# Shaping a minibinder for a lipocalin-type protein

The target is a eukaryotic lipocalin/cytosolic fatty-acid binding domain-containing protein, and the binder is a 78-residue miniprotein. Every structure and outcome here comes from prediction, not from measurement.

Target sequence: MSFYGKKYKKTRLENSEEFMELLKVPEPTRQMLRNMDTISTFQKNDDGSIQYIVFKAGAEAFNQKITPGVDADFKTPDGSNAKVHFELKGDTLESVITLSNGHKLHLDRIFEGNTMKQIAWKEGLDLKSITYYEVV

Starting binder: NRVLVKIEKLSDDEQRITIYWDEDGDVREYLIIEYNQKTNTAIFYDPLVDDEDKEAAFIGAILAFYTGLVVGVDPYNQ

A model of the two together, with the target as the first chain:
């Protein structure tokens, strides 16, 4: 069964607090990560892209289009930027975020059966943050 | 303390996401993201800029957006 259209709910976090502390992630973002009440879904668009949708309390809270093989831009008006590249390899959605200084952050989503693991790490650091999801 | 999130649909392909930080009743803007799925571009605004921590703030914004963390109580939803 494909991962498309399934509803994923967070069940557990592993190493996430240490990861965010090591990267000095601001507290508001850390608090958002701790929110266990969301439902995440990935829908296949007609053009082959993936619509990533997150719901809270039954209402859509977030909607993002993921296009494998095509760079996305994440930037600030003052010139900071990142290139975000997605690849779909079987049931793994890989993401590489390359900052302008060459530092790289990885975000992989591994779909298996009725589970998804979302794994984040920064190249050069021997620590991986894992968010576990199960289909509801 | 809590996070509040407002999502504004600016067009069929554009949305503005405003994330507020409520610290004991002192509510301020933490992060604003203007996302355009047609141009595949997100523009991030950080009102709490600190030069020593610019990369950390930027990584935090990237994580908030790309890991689907942008959720919270909508301060304007009655």
């Amino acid at each position: 069964m494909s991962f498309y259209g399934k509803k994923y709910k967070k069940t557990r976090l592993e190493n996430s607090e240490e990861f965010m502390e090591l990267l000095k992630v601001p507290e508001p973002t850390r608090q958002m990560l701790r929110n266990m009440d969301t439902i995440s879904t990935f829908q296949k668009n007609d053009d082959g892209s993936i619509q990533y949708i997150v719901f809270k309390a039954g209402a859509e809270a977030f909607n993002q289009k993921i296009t494998p093989g095509v760079d996305a831009d994440f930037k600030t008006p003052d010139g900071s930027n990142a290139k975000v590249h997605f690849e779909l390899k079987g049931d793994t959605l890989e993401s590489v975020i390359t900052l302008s200084n060459g530092h790289k952050l990885h975000l992989d989503r591994i779909f298996e059966g009725n589970t998804m693991k979302q794994i984040a790490w920064k190249e050069g650091l021997d620590l991986k943050s894992i968010t576990y999801y199960e289909v509801v | 303390n809590r996070v509040l999130v407002k999502i504004e649909k600016l067009s069929d392909d554009e949305q503005r996401i405003t994330i507020y930080w409520d610290e004991d009743g002192d509510v301020r803007e933490y992060l604003i993201i203007e996302y355009n799925q047609k141009t595949n571009t997100a523009i991030f605004y950080d009102p709490l800029v600190d030069d020593e921590d610019k990369e950390a703030a930027f990584i935090g914004a990237i994580l908030a957006f790309y890991t689907g963390l942008v959720v919270g109580v909508d301060p304007y939803n009655q």

The starting binder pairs its fourth strand with the target strand carrying D73, F74 and K75. Its helix lays hydrophobic side chains against target F74, I97, L99 and L105, while its first three strands reach the target's helical P28 to M32 segment and the strand around F62.

Each design makes two substitutions in the parent sequence, meaning the best binder so far. They carry forward only if the design improves on that parent.

## Design 1: Y30W and L69W

Binder Y30, on the third strand, rests against target P26 and P28 and hydrogen-bonds to T29. L69, in the loop after the helix, touches target M32 and L33.

Relative to the parent sequence, these substitutions make a poorer predicted binder. W30 keeps both proline contacts but loses the hydrogen bond, while W69 adds contact with target T29. The missing tyrosine hydroxyl may be the cost, though extra bulk in the loop could contribute.

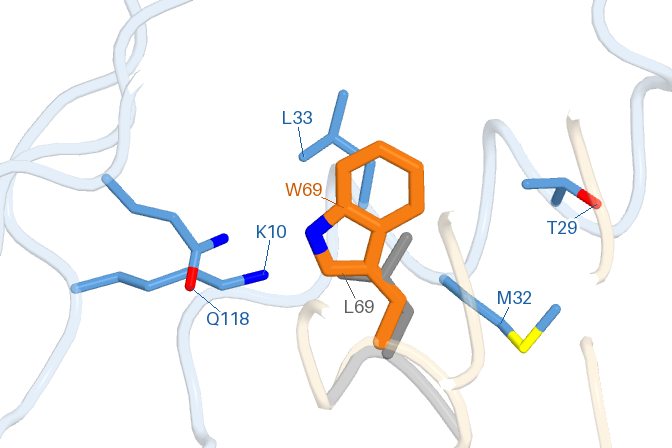
L69W, with the old side chain in gray, the new one in orange, and target residues including T29, M32 and L33 in blue. These views use one predicted model apiece and draw its polar contacts as dashes; the discussion ignores those that don't recur across predictions.

## Design 2: I17V and A42L

Binder I17, on the second strand, grazes target F62. A42, on the fourth, touches target F74 and pairs with the backbone of D73 and K75.

In terms of predicted binding, this is a step backward. V17 settles against target F62, but L42 loses the D73 bond, and binder I43 and Y45 leave target P77. Leucine may be too large for the strands to pair closely.

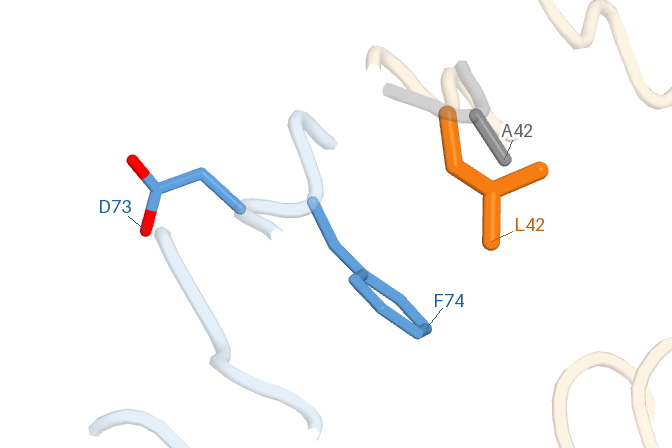
A42L beside target D73 and F74.

## Design 3: Q15H and F65Q

Binder Q15, on the second strand, hydrogen-bonds to the backbone of target N63. On the helix, F65 nestles among target F62, Q64 and F74.

The computed outcome is a large loss of binding. No reliable pose emerges, so the new contacts are unknown. Putting a polar amide between two target aromatic rings is plausibly costly, but its effect cannot be separated from that of Q15H.

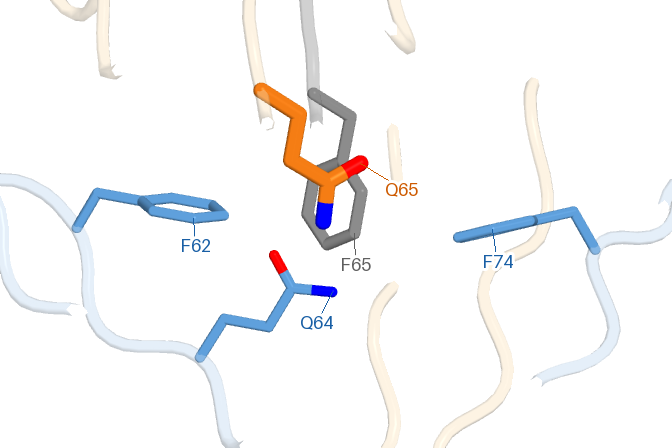
F65Q with target F62, Q64 and F74.

## Design 4: I17K and E55D

Binder I17 lies just within reach of target F62. The helix residue E55 touches target L99, hydrogen-bonds to H103 and forms a salt bridge with K122.

In simulations of the complex, this variant is predicted to bind far less favorably than the parent sequence. D55, one carbon shorter, loses those partners and only brushes target N101. K17 brings a charge near the nonpolar target A61 and F62, and binder Y35 and Q37 lose hydrogen bonds. Either the shorter reach or the misplaced charge could be responsible.

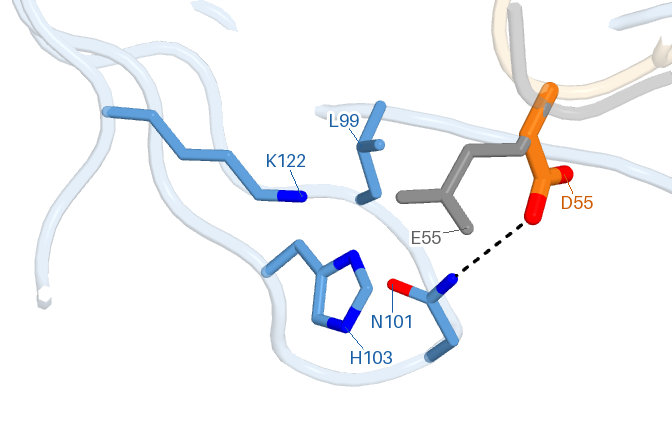
E55D with target L99, N101, H103 and K122.

## Design 5: F44D and I62R

Binder F44, on the fourth strand, covers target F74 and T76. From the helix, I62 meets target F74 and I97.

Against the parent sequence, predicted binding is much weaker. D44 keeps only the backbone bond to target K75, and R62 touches only I97. Both let go of target F74, as does binder F58. This hydrophobic cluster probably cannot repay the cost of stripping water from charged groups.

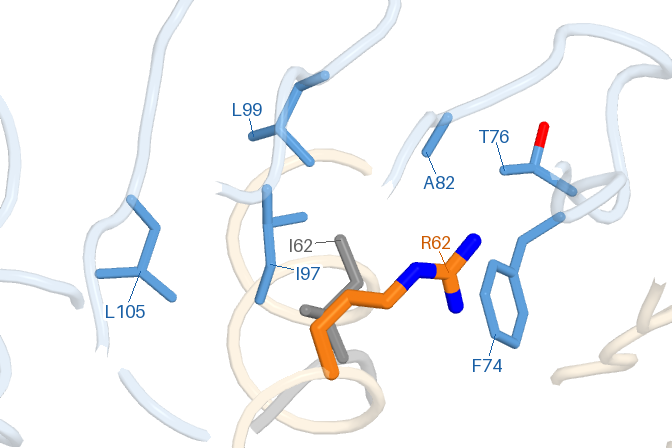
I62R among target F74, I97, L99 and L105.

## Design 6: Y45H and V70E

Binder Y45 ends the fourth strand against target P77, and the loop residue V70 skims target M32 and F62.

With these substitutions in place, the binder is predicted to roughly match the parent sequence, so neither is kept. H45 preserves the proline contact, while E70 gains a hydrogen bond to target N35 and a salt bridge with K56. These polar bonds may do little more than replace interactions with water.

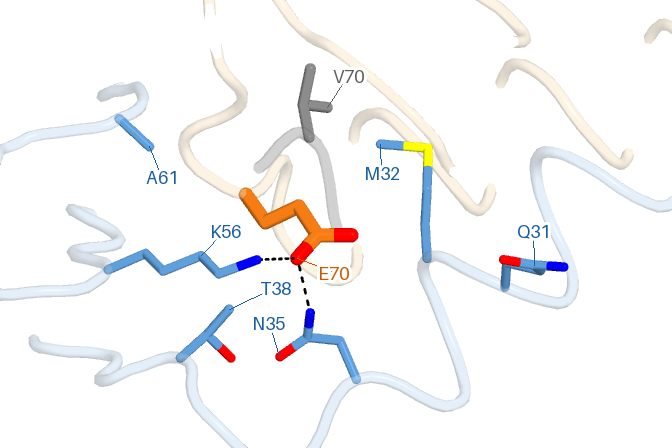
V70E near target N35 and K56, with the old binder laid onto the new pose.

## Design 7: T41S and F65I

Binder T41, on the fourth strand, lies against target D73 and K75. F65 presents its ring to target F62, Q64 and F74.

Relative to the parent sequence, the pair makes a far poorer predicted binder. S41 loses target K75, and I65 stops packing against Q64, although its backbone bond survives. A branched isoleucine may fill this space less well than a flat ring, and serine is less suited to strands than threonine.

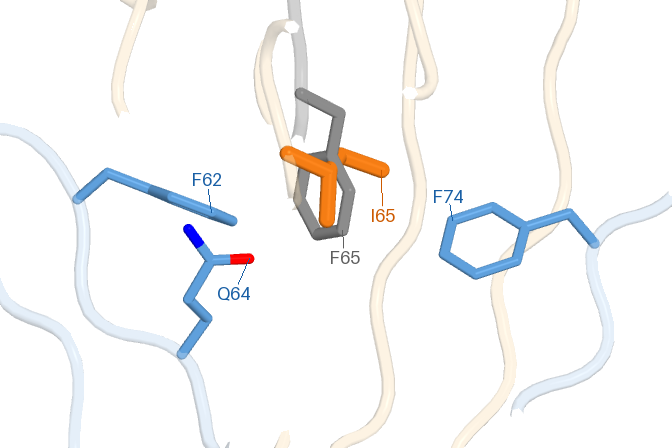
F65I beside target F62, Q64 and F74.

## Design 8: F44P and L63Q

Binder F44 touches target F74 and T76 and pairs with the K75 backbone. L63, on the helix, contacts target L105.

For predicted binding, this is a long step backward, and the complex has no dependable pose. Proline lacks the backbone NH used in strand pairing, and glutamine makes a greasy helix position polar, so either could plausibly unsettle the interface.

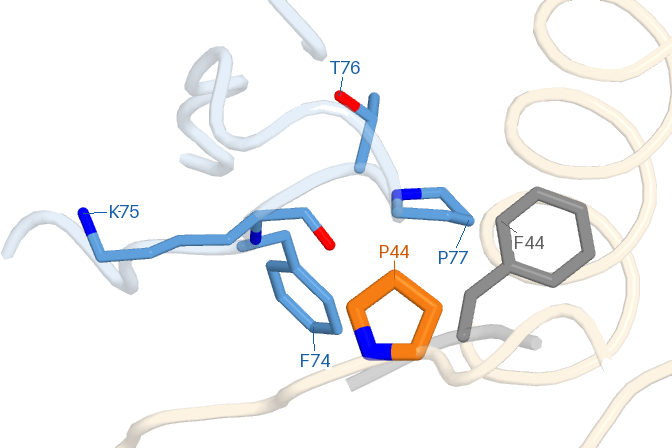
F44P alongside target F74, K75, T76 and P77.

## Design 9: A57W and V73A

Binder A57, on the helix, scarcely reaches target P26. V73, in the final loop, has no lasting target contact.

The outcome is a predicted gain in binding, and this design becomes the parent sequence. W57 spans target P26 and T76, and binder K54 gains a salt bridge with target D78. A73 still makes no steady contact, so tryptophan filling spare room is the likelier explanation, though it is not tested alone.

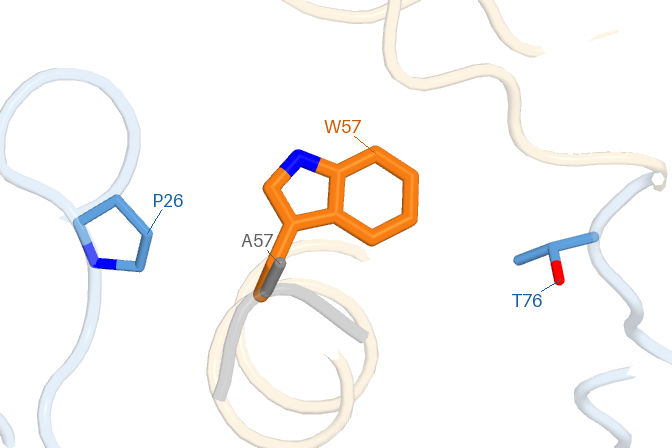
A57W with target P26 and T76.

## Design 10: D46F and V71A

Binder D46, just past the fourth strand, has no regular partner on the target. In the current parent, the loop residue V71 touches target A59.

This variant is predicted to bind more favorably than the parent sequence, and both substitutions carry forward. F46 lies against target T76, and A71 against V54. Binder L69 also picks up target K10 and L33. The ring may add useful buried surface, while the smaller alanine may let the loop settle.

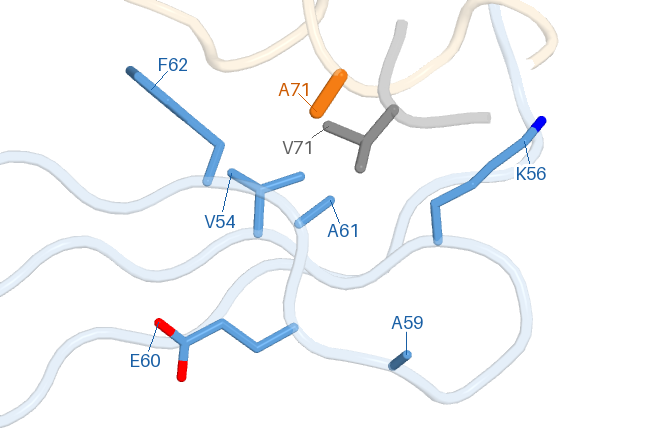
V71A near target V54, K56, A59 and A61.

## Design 11: Y45I and F58M

Binder Y45 leans on target P77. The helix residue F58 fills a broad site lined by target F74, K75, T76, S80, N81, A82 and L99.

Compared with the parent sequence, expected binding is weaker. I45 hardly reaches the proline, and M58 retains only target F74 and T76. Both positions give up a ring, and the replacements probably cover these surfaces less completely.

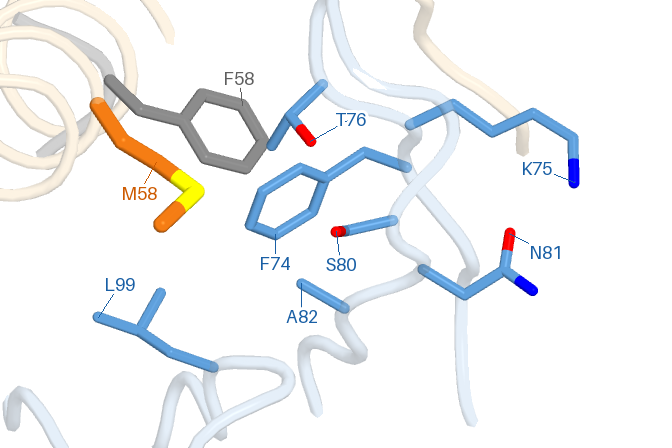
F58M among target F74, T76, S80, A82 and L99.

## Design 12: L31W and A71M

Binder L31, on the third strand, makes glancing contact with target M32, while A71 sits against target V54.

With this pair in place, the binder is predicted to underperform the parent sequence by a wide margin. W31 gains packing with target T29 and M32, but M71 leaves V54 and merely grazes K56. Binder A64 and L63 also lose target M32 and L105, respectively. The added bulk may displace packing that already fits.

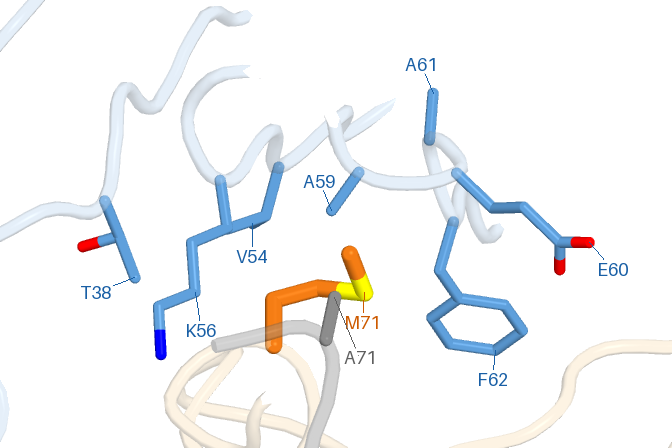
A71M near target T38, V54 and K56.

## Design 13: K54H and A71S

Binder K54, on the helix, forms a salt bridge with target D78. A71 offers its methyl group to target V54.

These substitutions make an essentially equivalent predicted binder, and the parent sequence stays. H54 holds target D78 through a hydrogen bond, and S71 trades the V54 contact for a backbone bond to target K56. Each seems to exchange one modest interaction for another, though opposing effects could also cancel.

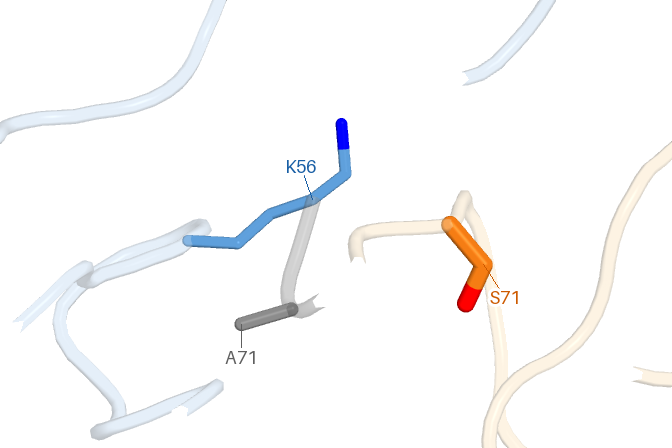
A71S beside target K56, with the old binder laid onto the new pose.

## Design 14: Y30W and G72Q

Binder Y30 now touches target P28 and hydrogen-bonds to T29. In the final loop, the backbone of G72 bonds to target N35 and K56.

In terms of modelled binding, this is a step down from the parent sequence. W30 adds target P26 but again loses T29, and Q72 gives up the backbone bonds. The repeat hints that the tyrosine hydroxyl matters, and the loop may also need glycine's flexibility.

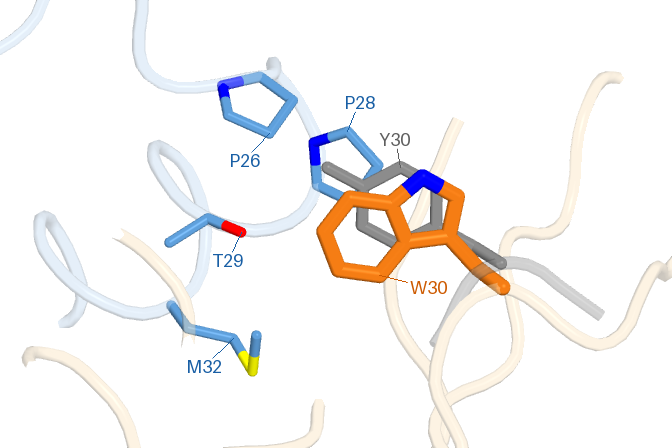
Y30W with target P26, P28, T29 and M32.

## Design 15: F44M and F65Y

Binder F44 and F65 both touch target F74. F65 also meets target F62 and Q64, bonding to the latter through its own backbone.

The predicted outcome is a large loss of binding. M44 and Y65 keep their packing partners, but Y65 loses the Q64 bond, and binder Q15 and Y35 lose bonds to the nearby target backbone. The added hydroxyl may disturb this region, though the contacts only partly explain so large a drop.

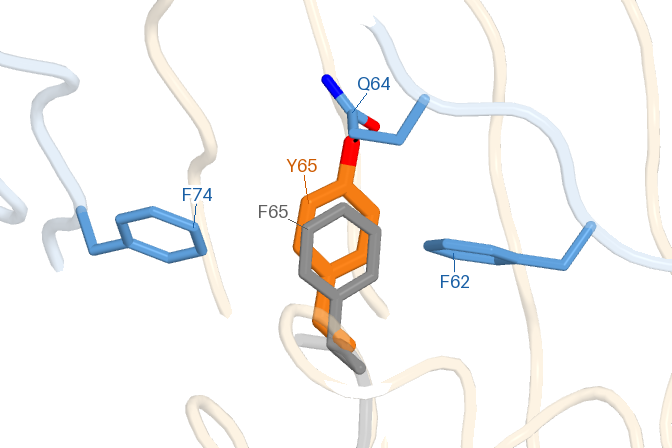
F65Y with target F62, Q64 and F74.

## Design 16: I7V and T41S

Binder I7, on the first strand, contacts target A61. In this parent, T41 only brushes target D73.

The variant is predicted to bind less favorably than the parent sequence. V7 nearly loses target A61, although S41 now rests against D73. Each substitution removes a single carbon, which may cost reach at position 7 and strand stability at 41.

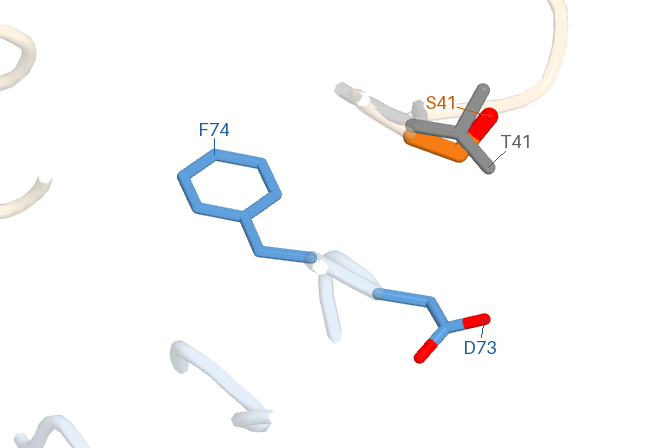
T41S beside target D73 and F74.

## Design 17: Y66L and L69D

Binder Y66, near the end of the helix, touches target F86 and bonds through its backbone to R109. L69 lies against target K10, M32 and L33.

Against the parent sequence, predicted binding is stronger, and both substitutions are kept. L66 retains the backbone bond and packs among target F74, V84, F86 and I97. D69 forms a salt bridge with target K10 and a hydrogen bond to N35.

Leucine plausibly fits the nonpolar pocket better, while aspartate suits its polar neighbors. The gain comes despite binder E55 losing its salt bridge with target K122, so that bridge appears dispensable.

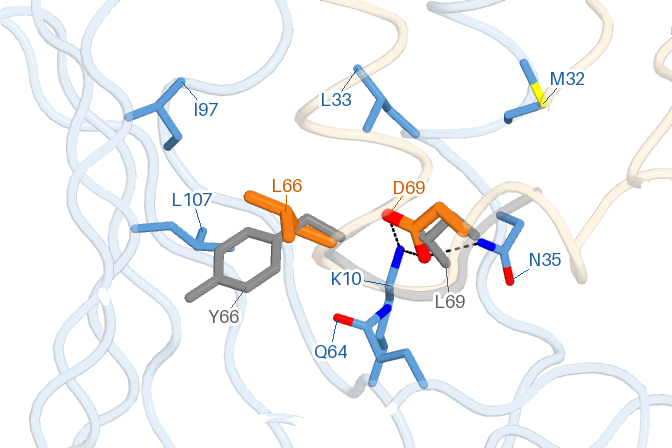
Y66L and L69D with target residues including K10, L33, N35 and I97.

## Design 18: Q37K and L66P

Binder Q37, in the loop before the fourth strand, hydrogen-bonds to target Q51 and touches K65. L66 occupies the pocket of target F74, V84, F86 and I97.

With these substitutions, the binder is expected to fall far short of the parent sequence. The pose shifts, leaving K37 just grazing target N63 and P66 against target L107, away from its former partners. Proline probably distorts the helix, and the lost Q51 bond may add to the cost.

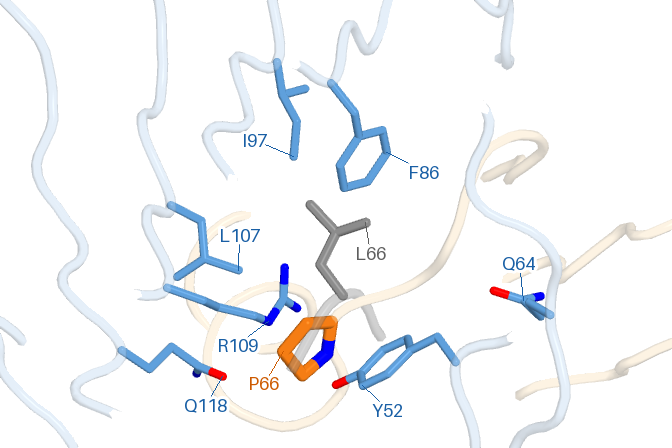
L66P among target F86, I97, L107 and R109.

## What the predictions favor

The best sequence is design 17, which is predicted to bind far better than the start. It carries D46F, A57W, Y66L, L69D, V71A and V73A.

Final binder: NRVLVKIEKLSDDEQRITIYWDEDGDVREYLIIEYNQKTNTAIFYFPLVDDEDKEAWFIGAILAFLTGDVAGADPYNQ

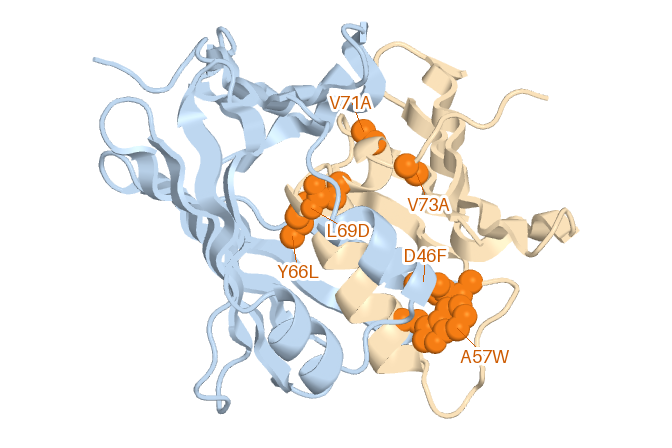
The final complex, with the target in pale blue, the binder in pale orange and the side chains that differ from the start as orange spheres.

Because the substitutions come in pairs, preferences at single positions remain inferences. The clearest is for a hydrophobic cluster around target F74, with phenylalanine at binder positions 44, 58 and 65 and aliphatic side chains at 62 and 66. Beside it, the predictions favor an intact strand pairing with target D73 and K75, including a small alanine at binder 42 and threonine at 41.

Around that core, the favored binder has aromatic rings at 46 and 57, against target T76 and P26. Its polar side chains have specific partners: binder Y30 with target T29, Q37 with Q51, E55 with H103, and D69 with K10. The final loop fares best with a small residue at 71 and glycine at 72.

The predictions argue against charged or polar groups in the hydrophobic cluster, proline in the paired strand or helix, and bulk at binder 42 or 71. Extra contacts alone are a poor guide, since a larger side chain can gain a neighbor while the surrounding interface loses its fit.